# Tuning a minibinder against an AraC/XylS-type protein

The target was an HTH AraC/XylS-type domain-containing protein from Eisenbergiella tayi, possibly just one domain of it. All structures and binding effects here were computed and should not be taken as laboratory results.

Target sequence: MYIRFTHLTQIFVNPTPGASFLLKGLLLQILSALSDKNLYDNIPINIGTENEARLFDKISELIVAENGRITRSELSARLQYDGSYLNHIVKKYSGLNLFGYSSVICMKEAKRLLRETELSIAEVAEKLNFTNRTHFYKLFEKHCSMTPKQYRRSLGKV

Starting binder, 92 residues: GLEEFIKALKEFKQLLQKKKKEDDKIPELRVLAFMALFSLRKLKDNPGDKELLAKVENDMIDIAEDMKEIKDKEIKKAFKEVYKAYKEYKNQ

Computed backbone of the complex, before any changes:
């Protein structure tokens, strides 16, 4: 939607030899979208959702870079988007709210550290910026249905 | 190879998105499938990147662990195809 509106404005300001065909195509898409919500839902072009998909990719990259240890307000400040909107995008594309999505990524990194390093459980929690080890243990047990120590032991039998 | 693995993973991800909330692990599996696919798209642009390959291997381990709790036969069949394609790609 934003791209369509901006493109129409540019055509009126900077006309080109092909402007008539481009204008007719853009107007048809806009009129179709405005006149029939059900028909719009069946249109295969997802220009607006392409921008949302790029935003979700940016959100995901930041959360991964921080090992799931980034707050809604920090994401909001860095991306310059409303935190509720960011949460909506994450929910739309992942099926989880922002906290749930970040927790999956954090516990994925915790499991990787338990698999690939000899760090103590306390060192893993510290590396993931948990100031409260009890919180790390509770989150891990909720996510994995076992303690971090039990998880590491299960790898040794493989 | 890589194209077959990407295709299988896309189909698995699409199937997970169609499923209603019947299993507590399905939302987590959606996240893990997205992460693996994201890494594979980067591998398409950077073939042989060992760090990306290691990330994909860890994604597959995490998915396989969650799949132990999945009872849905259609999801199991789709994952079997993902795992087959992954093993073939890894052995190239």
């Amino acid at each position: 939607m934003y791209i369509r509106f901006t493109h129409l404005t540019q055509i009126f300001v900077n006309p080109t030899p092909g402007a008539s065909f481009l204008l007719k195509g853009l107007l048809l898409q806009i009129l179709s979208a405005l006149s029939d919500k059900n028909l719009y839902d069946n249109i295969p072009i997802n220009i607006g959702t392409e921008n949302e998909a790029r935003l979700f990719d940016k959100i995901s990259e930041l959360i991964v870079a921080e090992n799931g240890r980034i707050t809604r307000s920090e994401l909001s400040a860095r991306l310059q988007y409303d935190g509720s909107y960011l949460n909506h995008i994450v929910k739309k594309y992942s099926g989880l709210n922002l906290f749930g999505y970040s927790s999956v990524i954090c516990m994925k990194e915790a499991k990787r550290l338990l698999r690939e390093t000899e760090l103590s459980i306390a060192e893993v929690a510290e590396k993931l910026n948990f100031t409260n080890r009890t919180h790390f243990y509770k989150l891990f047990e909720k996510h994995c249905s076992m303690t971090p120590k039990q998880y590491r032991r299960s790898l040794g039998k493989v | 190879g890589l194209e077959e693995f990407i295709k299988a993973l896309k189909e698995f991800k699409q199937l997970l998105q169609k499923k209603k909330k019947e299993d507590d692990k399905i939302p987590e599996l959606r996240v893990l499938a997205f992460m693996a696919l994201f890494s594979l798209r980067k591998l398409k642009d950077n073939p042989g990147d060992k760090e990306l390959l290691a990330k994909v291997e860890n994604d597959m381990i995490d998915i396989a662990e969650d799949m132990k709790e999945i009872k849905d036969k259609e999801i199991k069949k789709a994952f079997k195809e993902v795992y087959k394609a992954y093993k073939e790609y890894k052995n190239q």

The binder sat on the target mainly through helices 2 and 3. From helix 2, Val31, Met35 and Phe38 lay across a surface that included target Val64, Tyr101, Val104 and Ile105. From helix 3, Asp59, Asp62 and Glu65 faced target Lys108, Lys111 and Arg115. Each mutant was made from, and compared with, the best design so far, called the parent.

## The charged patch and its neighbours

With p.Asn58Gln and p.Asp59Glu, predicted binding was far weaker. Binder Asn58 had hydrogen-bonded to target Arg115 and Glu116, and Asp59 had formed a salt bridge with target Lys108. Both changes lengthened a side chain without altering its chemistry, yet the mutant could not be placed reliably, and neither change could be singled out.

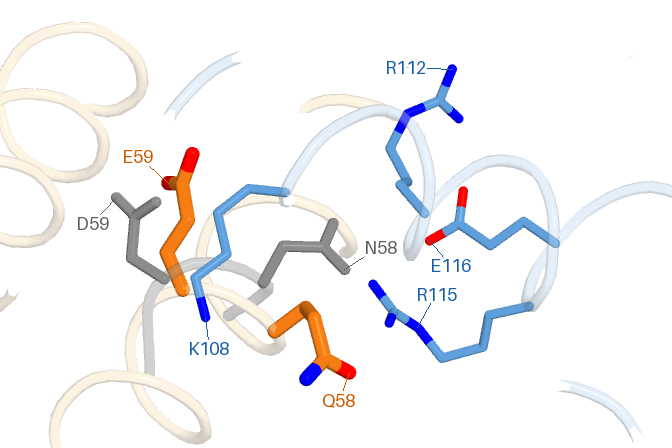
Changes p.Asn58Gln and p.Asp59Glu near target Lys108, Arg115 and Glu116, with old side chains gray, new ones orange and target residues blue. In every panel, a dashed line is a polar contact in that particular model; the text follows the consensus of the predictions, so the two can differ.

The helix 2 change p.Leu32Lys was expected to reduce affinity sharply. Leucine had only grazed target Val104 and Lys108, and the mutant had no dependable binding position. A positive charge was probably unwelcome beside that valine and lysine.

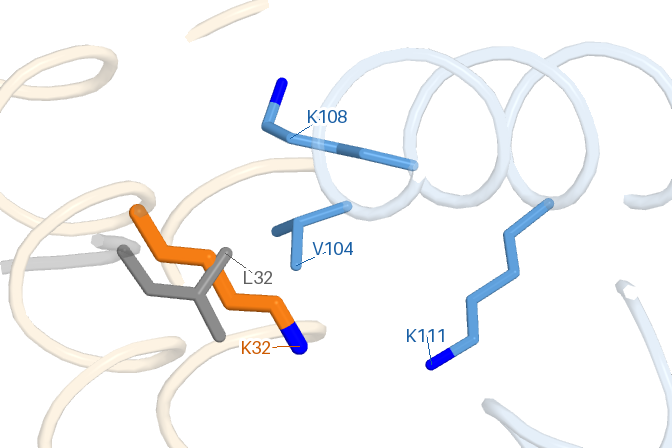
Change p.Leu32Lys beside target Val104, Lys108 and Lys111.

Combining p.Glu28Asn with p.Glu65Met gave a mutant far inferior by the score. Asn28 lost the glutamate's hydrogen bond to target His143 and only brushed target Val104. Uncharged Met65 gave up the salt bridge to target Lys111 and the hydrogen bond to target Tyr151. Either loss could have mattered.

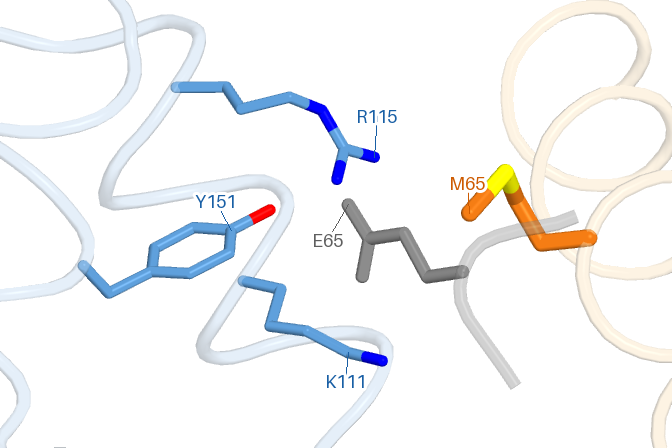
Change p.Glu65Met near target Lys111, Arg115 and Tyr151.

On its own, p.Asp62Glu was predicted to impair binding severely. Aspartate had paired with target Lys108, Lys111 and Arg115; glutamate kept the bridges to Lys111 and Arg115 but merely rested against Lys108. Since the charge was unchanged, the extra length was the likely problem.

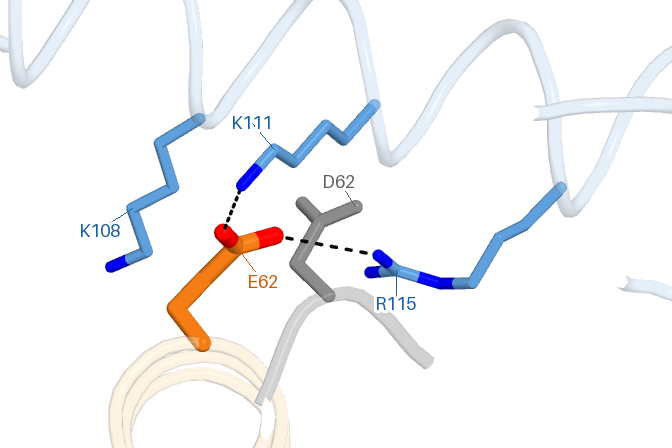
Change p.Asp62Glu among target Lys108, Lys111 and Arg115.

The mutant with p.Phe38Lys and p.Asp62Trp was much less likely to bind, by the model. It lost a ring that had lain against target Asp57 and Glu61, and put a bulky, neutral group where Asp62 had made its salt bridges. No convincing complex emerged to separate the effects.

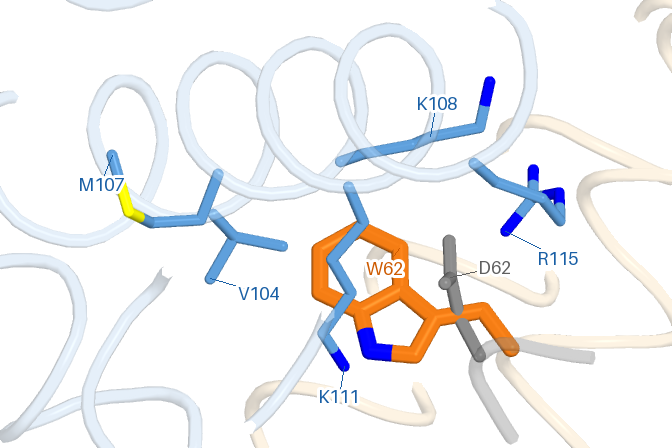
Change p.Asp62Trp near target Lys108, Lys111 and Arg115.

Predicted binding was weaker with p.Pro27Ala and p.Asp59Glu. Alanine touched target Leu96 as proline had, but Glu59 contacted target Lys108 without a salt bridge. The binder shifted, and its Asp62 lost the bridge to Lys108 too. Disturbed charge pairing was a plausible cause, though the alanine may have contributed.

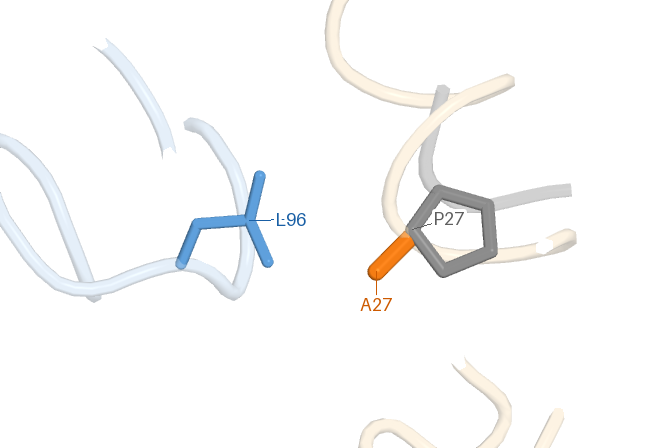
Change p.Pro27Ala next to target Leu96.

## Helix 2 and the hydrophobic surface

The change p.Met35Val was expected to enhance affinity greatly. Methionine had packed against target Val64, Ile105 and Lys108, which valine touched only lightly, while binder Leu32 now settled onto target Val104. The smaller side chain may have let the helix seat better, even though binder Lys55 came close to the like charge of target Lys108. This mutant became the parent.

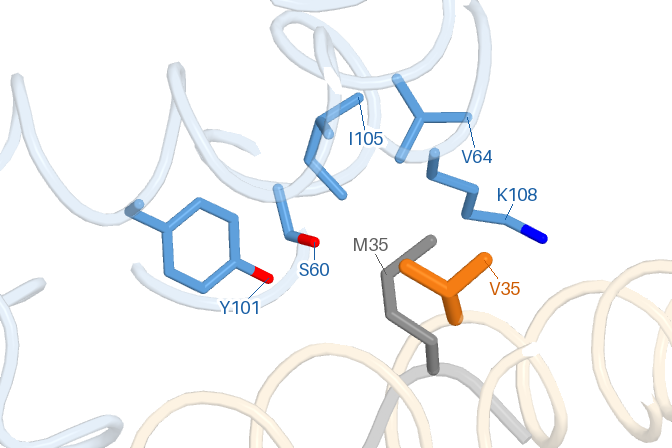
Change p.Met35Val facing target Val64, Ile105 and Lys108.

Together, p.Arg30Ile and p.Phe34Gln were predicted to improve binding. Isoleucine kept the arginine's contact with target Ser94. Glutamine still lay against target Phe56, and its amide added a hydrogen bond to target Asp57, which phenylalanine could not offer. Binder Lys20 gained a backbone hydrogen bond to target Lys92, while binder Lys25 lost one to target His143. Both changes were carried forward, their separate contributions unknown.

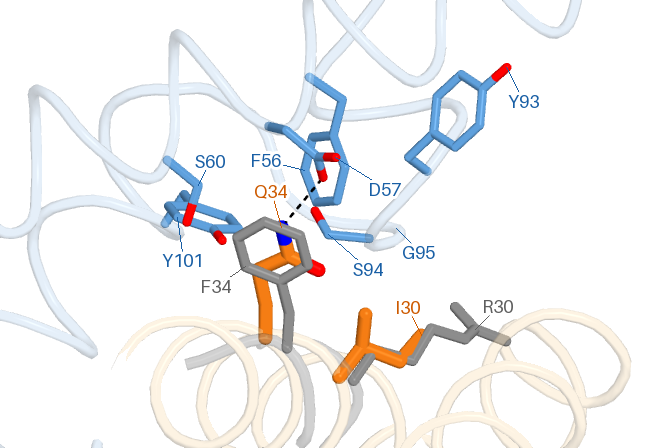
Changes p.Phe34Gln and p.Arg30Ile near target Phe56, Asp57 and Ser94.

The pair p.Val31Phe and p.Glu65Ile proved far inferior by the score. Binder Val31 had nestled against target Tyr101, Val104 and Ile105, where a ring might not fit, and isoleucine could not reproduce the polar bonds from Glu65 to target Lys111 and Tyr151. The model found no trustworthy arrangement.

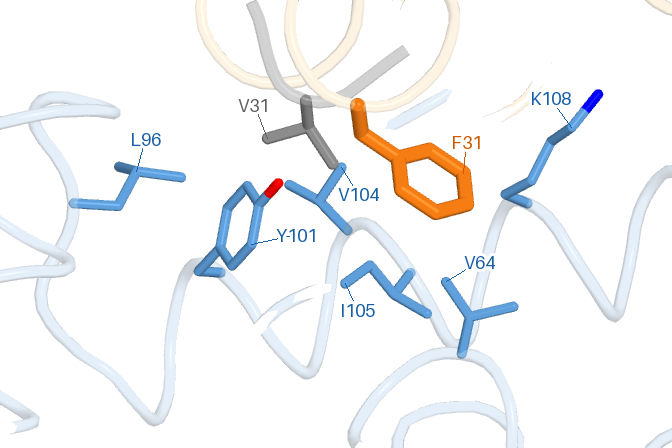
Change p.Val31Phe against target Tyr101, Val104 and Ile105.

With p.Val31Gln and p.Phe38Arg, binding was far less likely, by the model, and the binder's placement was uncertain. Polar side chains replaced both the valine in its hydrophobic niche and the ring covering target Glu61 and Val64. Lost nonpolar packing was a reasonable explanation, but could not be pinned on either position.

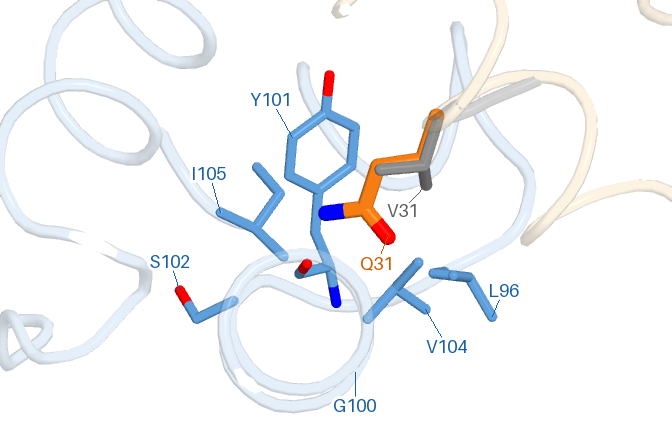
Change p.Val31Gln, overlaid on the parent's pose, near target Tyr101, Val104 and Ile105.

## Around target Lys108 and the rim of the site

Introducing p.Asp62Ser and p.Asp66Ser left predicted binding about the same. Ser62 gave up the salt bridges and simply touched target Lys108, while neither residue at binder position 66 made steady contact. Binder Glu65 picked up target Arg115, perhaps compensating. Position 62 thus seemed to tolerate a small neutral residue better than a longer acid. The parent was kept.

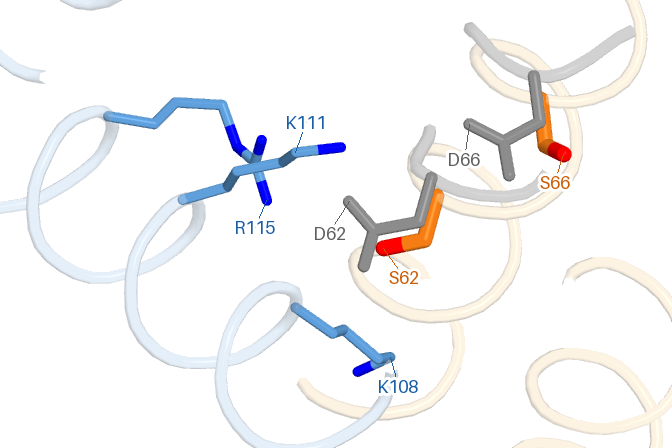
Changes p.Asp62Ser and p.Asp66Ser near target Lys108, Lys111 and Arg115.

Predicted binding was stronger with p.Glu28Pro and p.Ala54His. Proline, often comfortable near the start of a helix, only skimmed target Leu96 and Val104, whereas glutamate had packed on Val104. On helix 3, histidine reached target Glu116, which alanine had not, packing against it and forming a hydrogen bond. That bond may have helped, although the changes were not tested apart. Both entered the new parent.

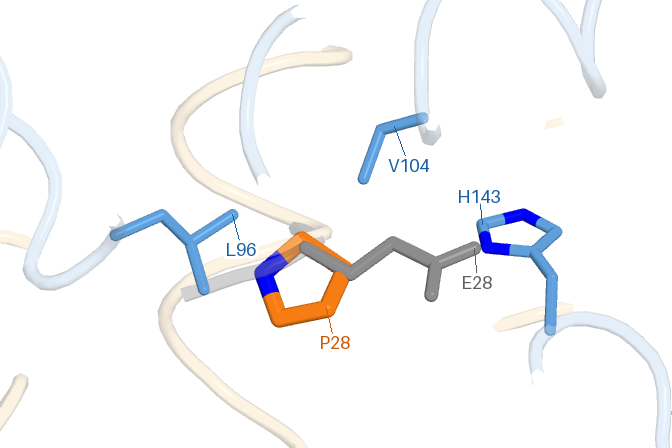
Change p.Glu28Pro near target Leu96, Val104 and His143.

The combination of p.Pro27Tyr and p.Asp62Gln was expected to reduce affinity. Tyrosine kept the proline's contacts with target Gly95 and Leu96. Glutamine traded the salt bridges for packing and a hydrogen bond to the backbone of target Lys108, and binder Val35 lost touch with that lysine. This fitted a size limit at position 62, without excluding a cost from the tyrosine.

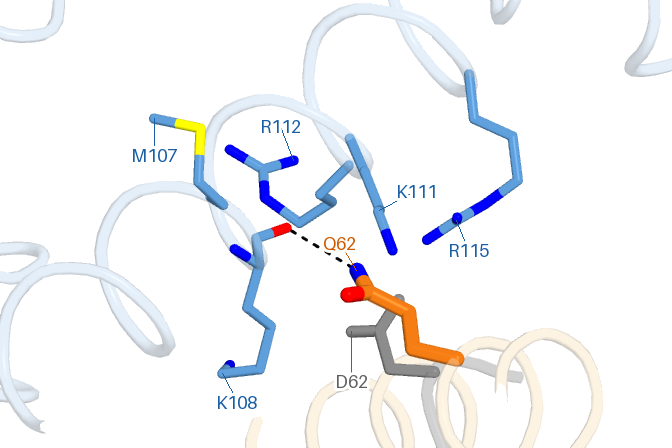
Change p.Asp62Gln among target Lys108, Lys111 and Arg115.

## Helix 1 and the target loop

The mutant carrying p.Lys20Arg and p.Val35Thr was level with the parent by the score and was not adopted. Arginine preserved the hydrogen bond to the backbone of target Lys92 but left target Gly95. Threonine, shaped much like valine, touched target Val64 and Lys108 rather than Ile105 and Lys108, suggesting that size mattered more here than strict hydrophobicity.

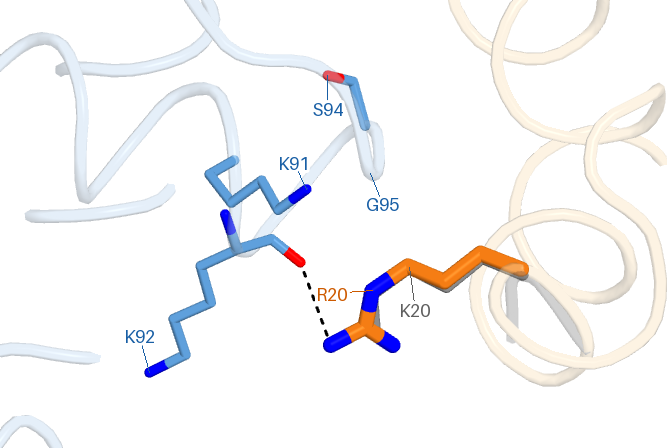
Change p.Lys20Arg near target Lys92 and Gly95.

Changes p.Lys20Tyr and p.Asn58Tyr made little difference to expected affinity. Tyr20 hydrogen-bonded to the backbone of target Lys91 as well as Lys92 and spread over target Ser94 and Gly95. Tyr58 leaned on target Arg115 but lacked the asparagine's hydrogen bonds. Gains and losses may have cancelled, and the parent stayed.

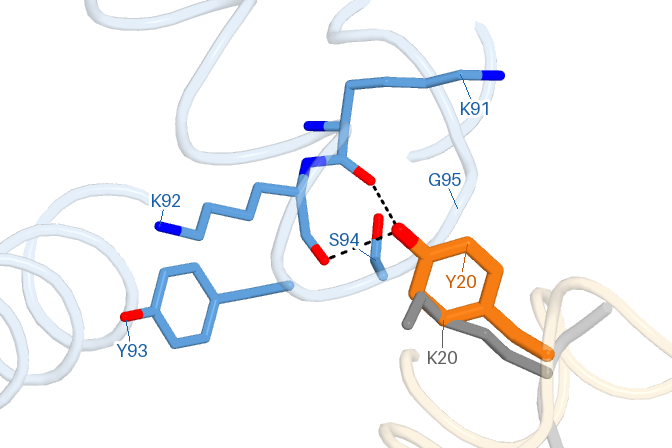
Change p.Lys20Tyr along target Lys91, Lys92, Ser94 and Gly95.

## The polar edge and the centre of helix 2

Alone, p.Asn58Gln was predicted to leave binding essentially unchanged and was not retained. The longer amide kept the hydrogen bonds to target Arg115 and Glu116, though it no longer packed on target Arg112. This cast suspicion on p.Asp59Glu in their earlier pairing, although the parent had since changed.

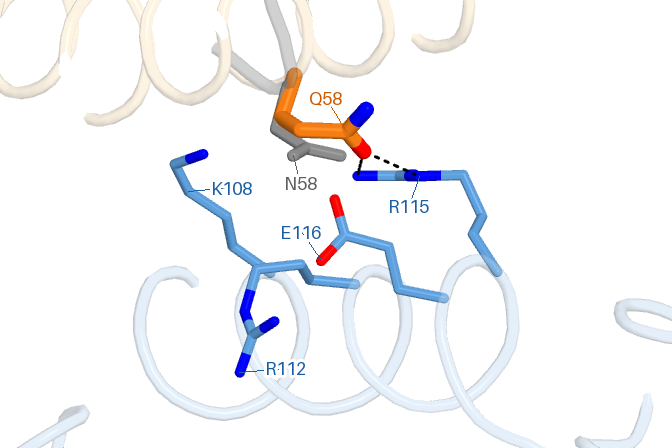
Change p.Asn58Gln near target Arg112, Arg115 and Glu116.

Pairing p.Gln34Leu with p.Asn58Glu was predicted to impair binding. Leucine stayed on target Phe56 but could not hydrogen-bond to target Asp57. Glu58 formed a salt bridge with target Arg115, yet also brought its negative charge close to target Glu116. The missing bond, the repulsion or both could have been responsible.

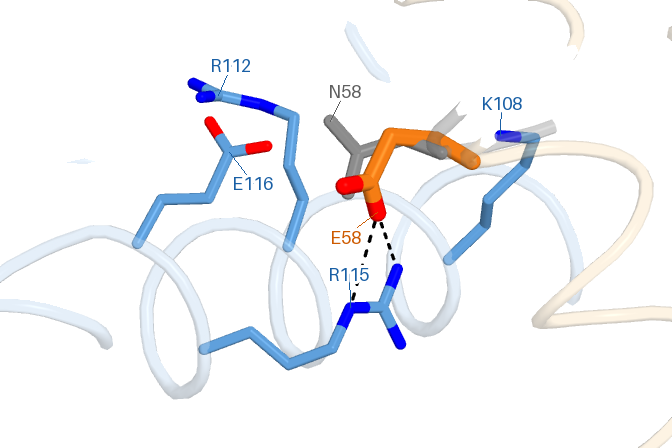
Change p.Asn58Glu beside target Arg115 and Glu116.

The reversion p.Val35Met was inferior by the score. Methionine added contact with target Val64 while keeping Ile105 and Lys108, and binder Lys55 no longer sat near Lys108. These apparent gains did not explain the outcome, but it agreed with a preference for a compact residue at position 35.

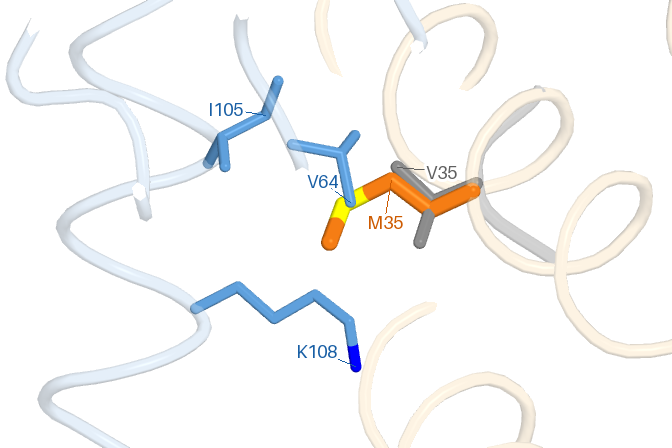
Change p.Val35Met facing target Val64, Ile105 and Lys108.

## What the target favors

The best design carried p.Glu28Pro, p.Arg30Ile, p.Phe34Gln, p.Met35Val and p.Ala54His. Its modelled interface was confident, and its predicted binding was far stronger than that of the starting binder.

Final sequence: GLEEFIKALKEFKQLLQKKKKEDDKIPPLIVLAQVALFSLRKLKDNPGDKELLHKVENDMIDIAEDMKEIKDKEIKKAFKEVYKAYKEYKNQ

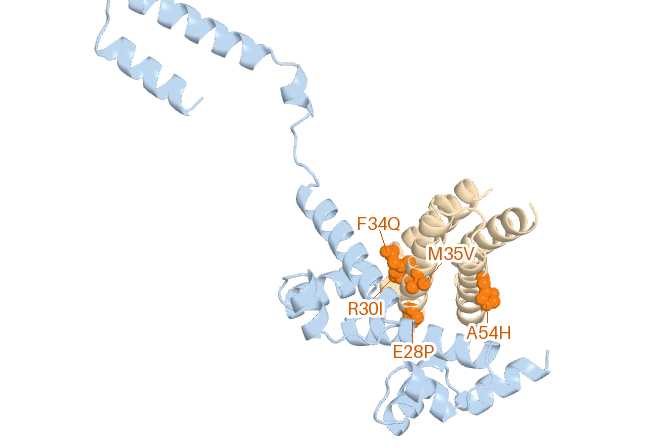
The final complex, with the target pale blue, the binder pale orange and side chains that differ from the start as orange spheres.

On binder helix 2, the predictions favored compact, nonpolar packing against target Tyr101, Val104 and Ile105. The clearest evidence was for valine over methionine at position 35. Val31, Leu32 and Phe38 were best left alone, as was Pro27 against the target loop, although among these only Leu32 was changed in isolation. At the edges, the predictions favored hydrogen-bonding side chains: binder Gln34 toward target Asp57, His54 toward target Glu116, and a neutral amide at 58 between target Arg115 and Glu116. Gln34 and His54 arrived alongside Ile30 and Pro28, so their credit was shared.

Facing target Lys108, Lys111 and Arg115, the predictions favored binder Asp59, a short residue at 62 (aspartate, with serine tolerated) and Glu65, which also bonded to target Tyr151. They argued against lysine at 32 and long side chains at 35 or 62. Less certainly, they discouraged larger residues at 31, positive charges at 38, glutamate at 58 or 59, and nonpolar replacements at 65.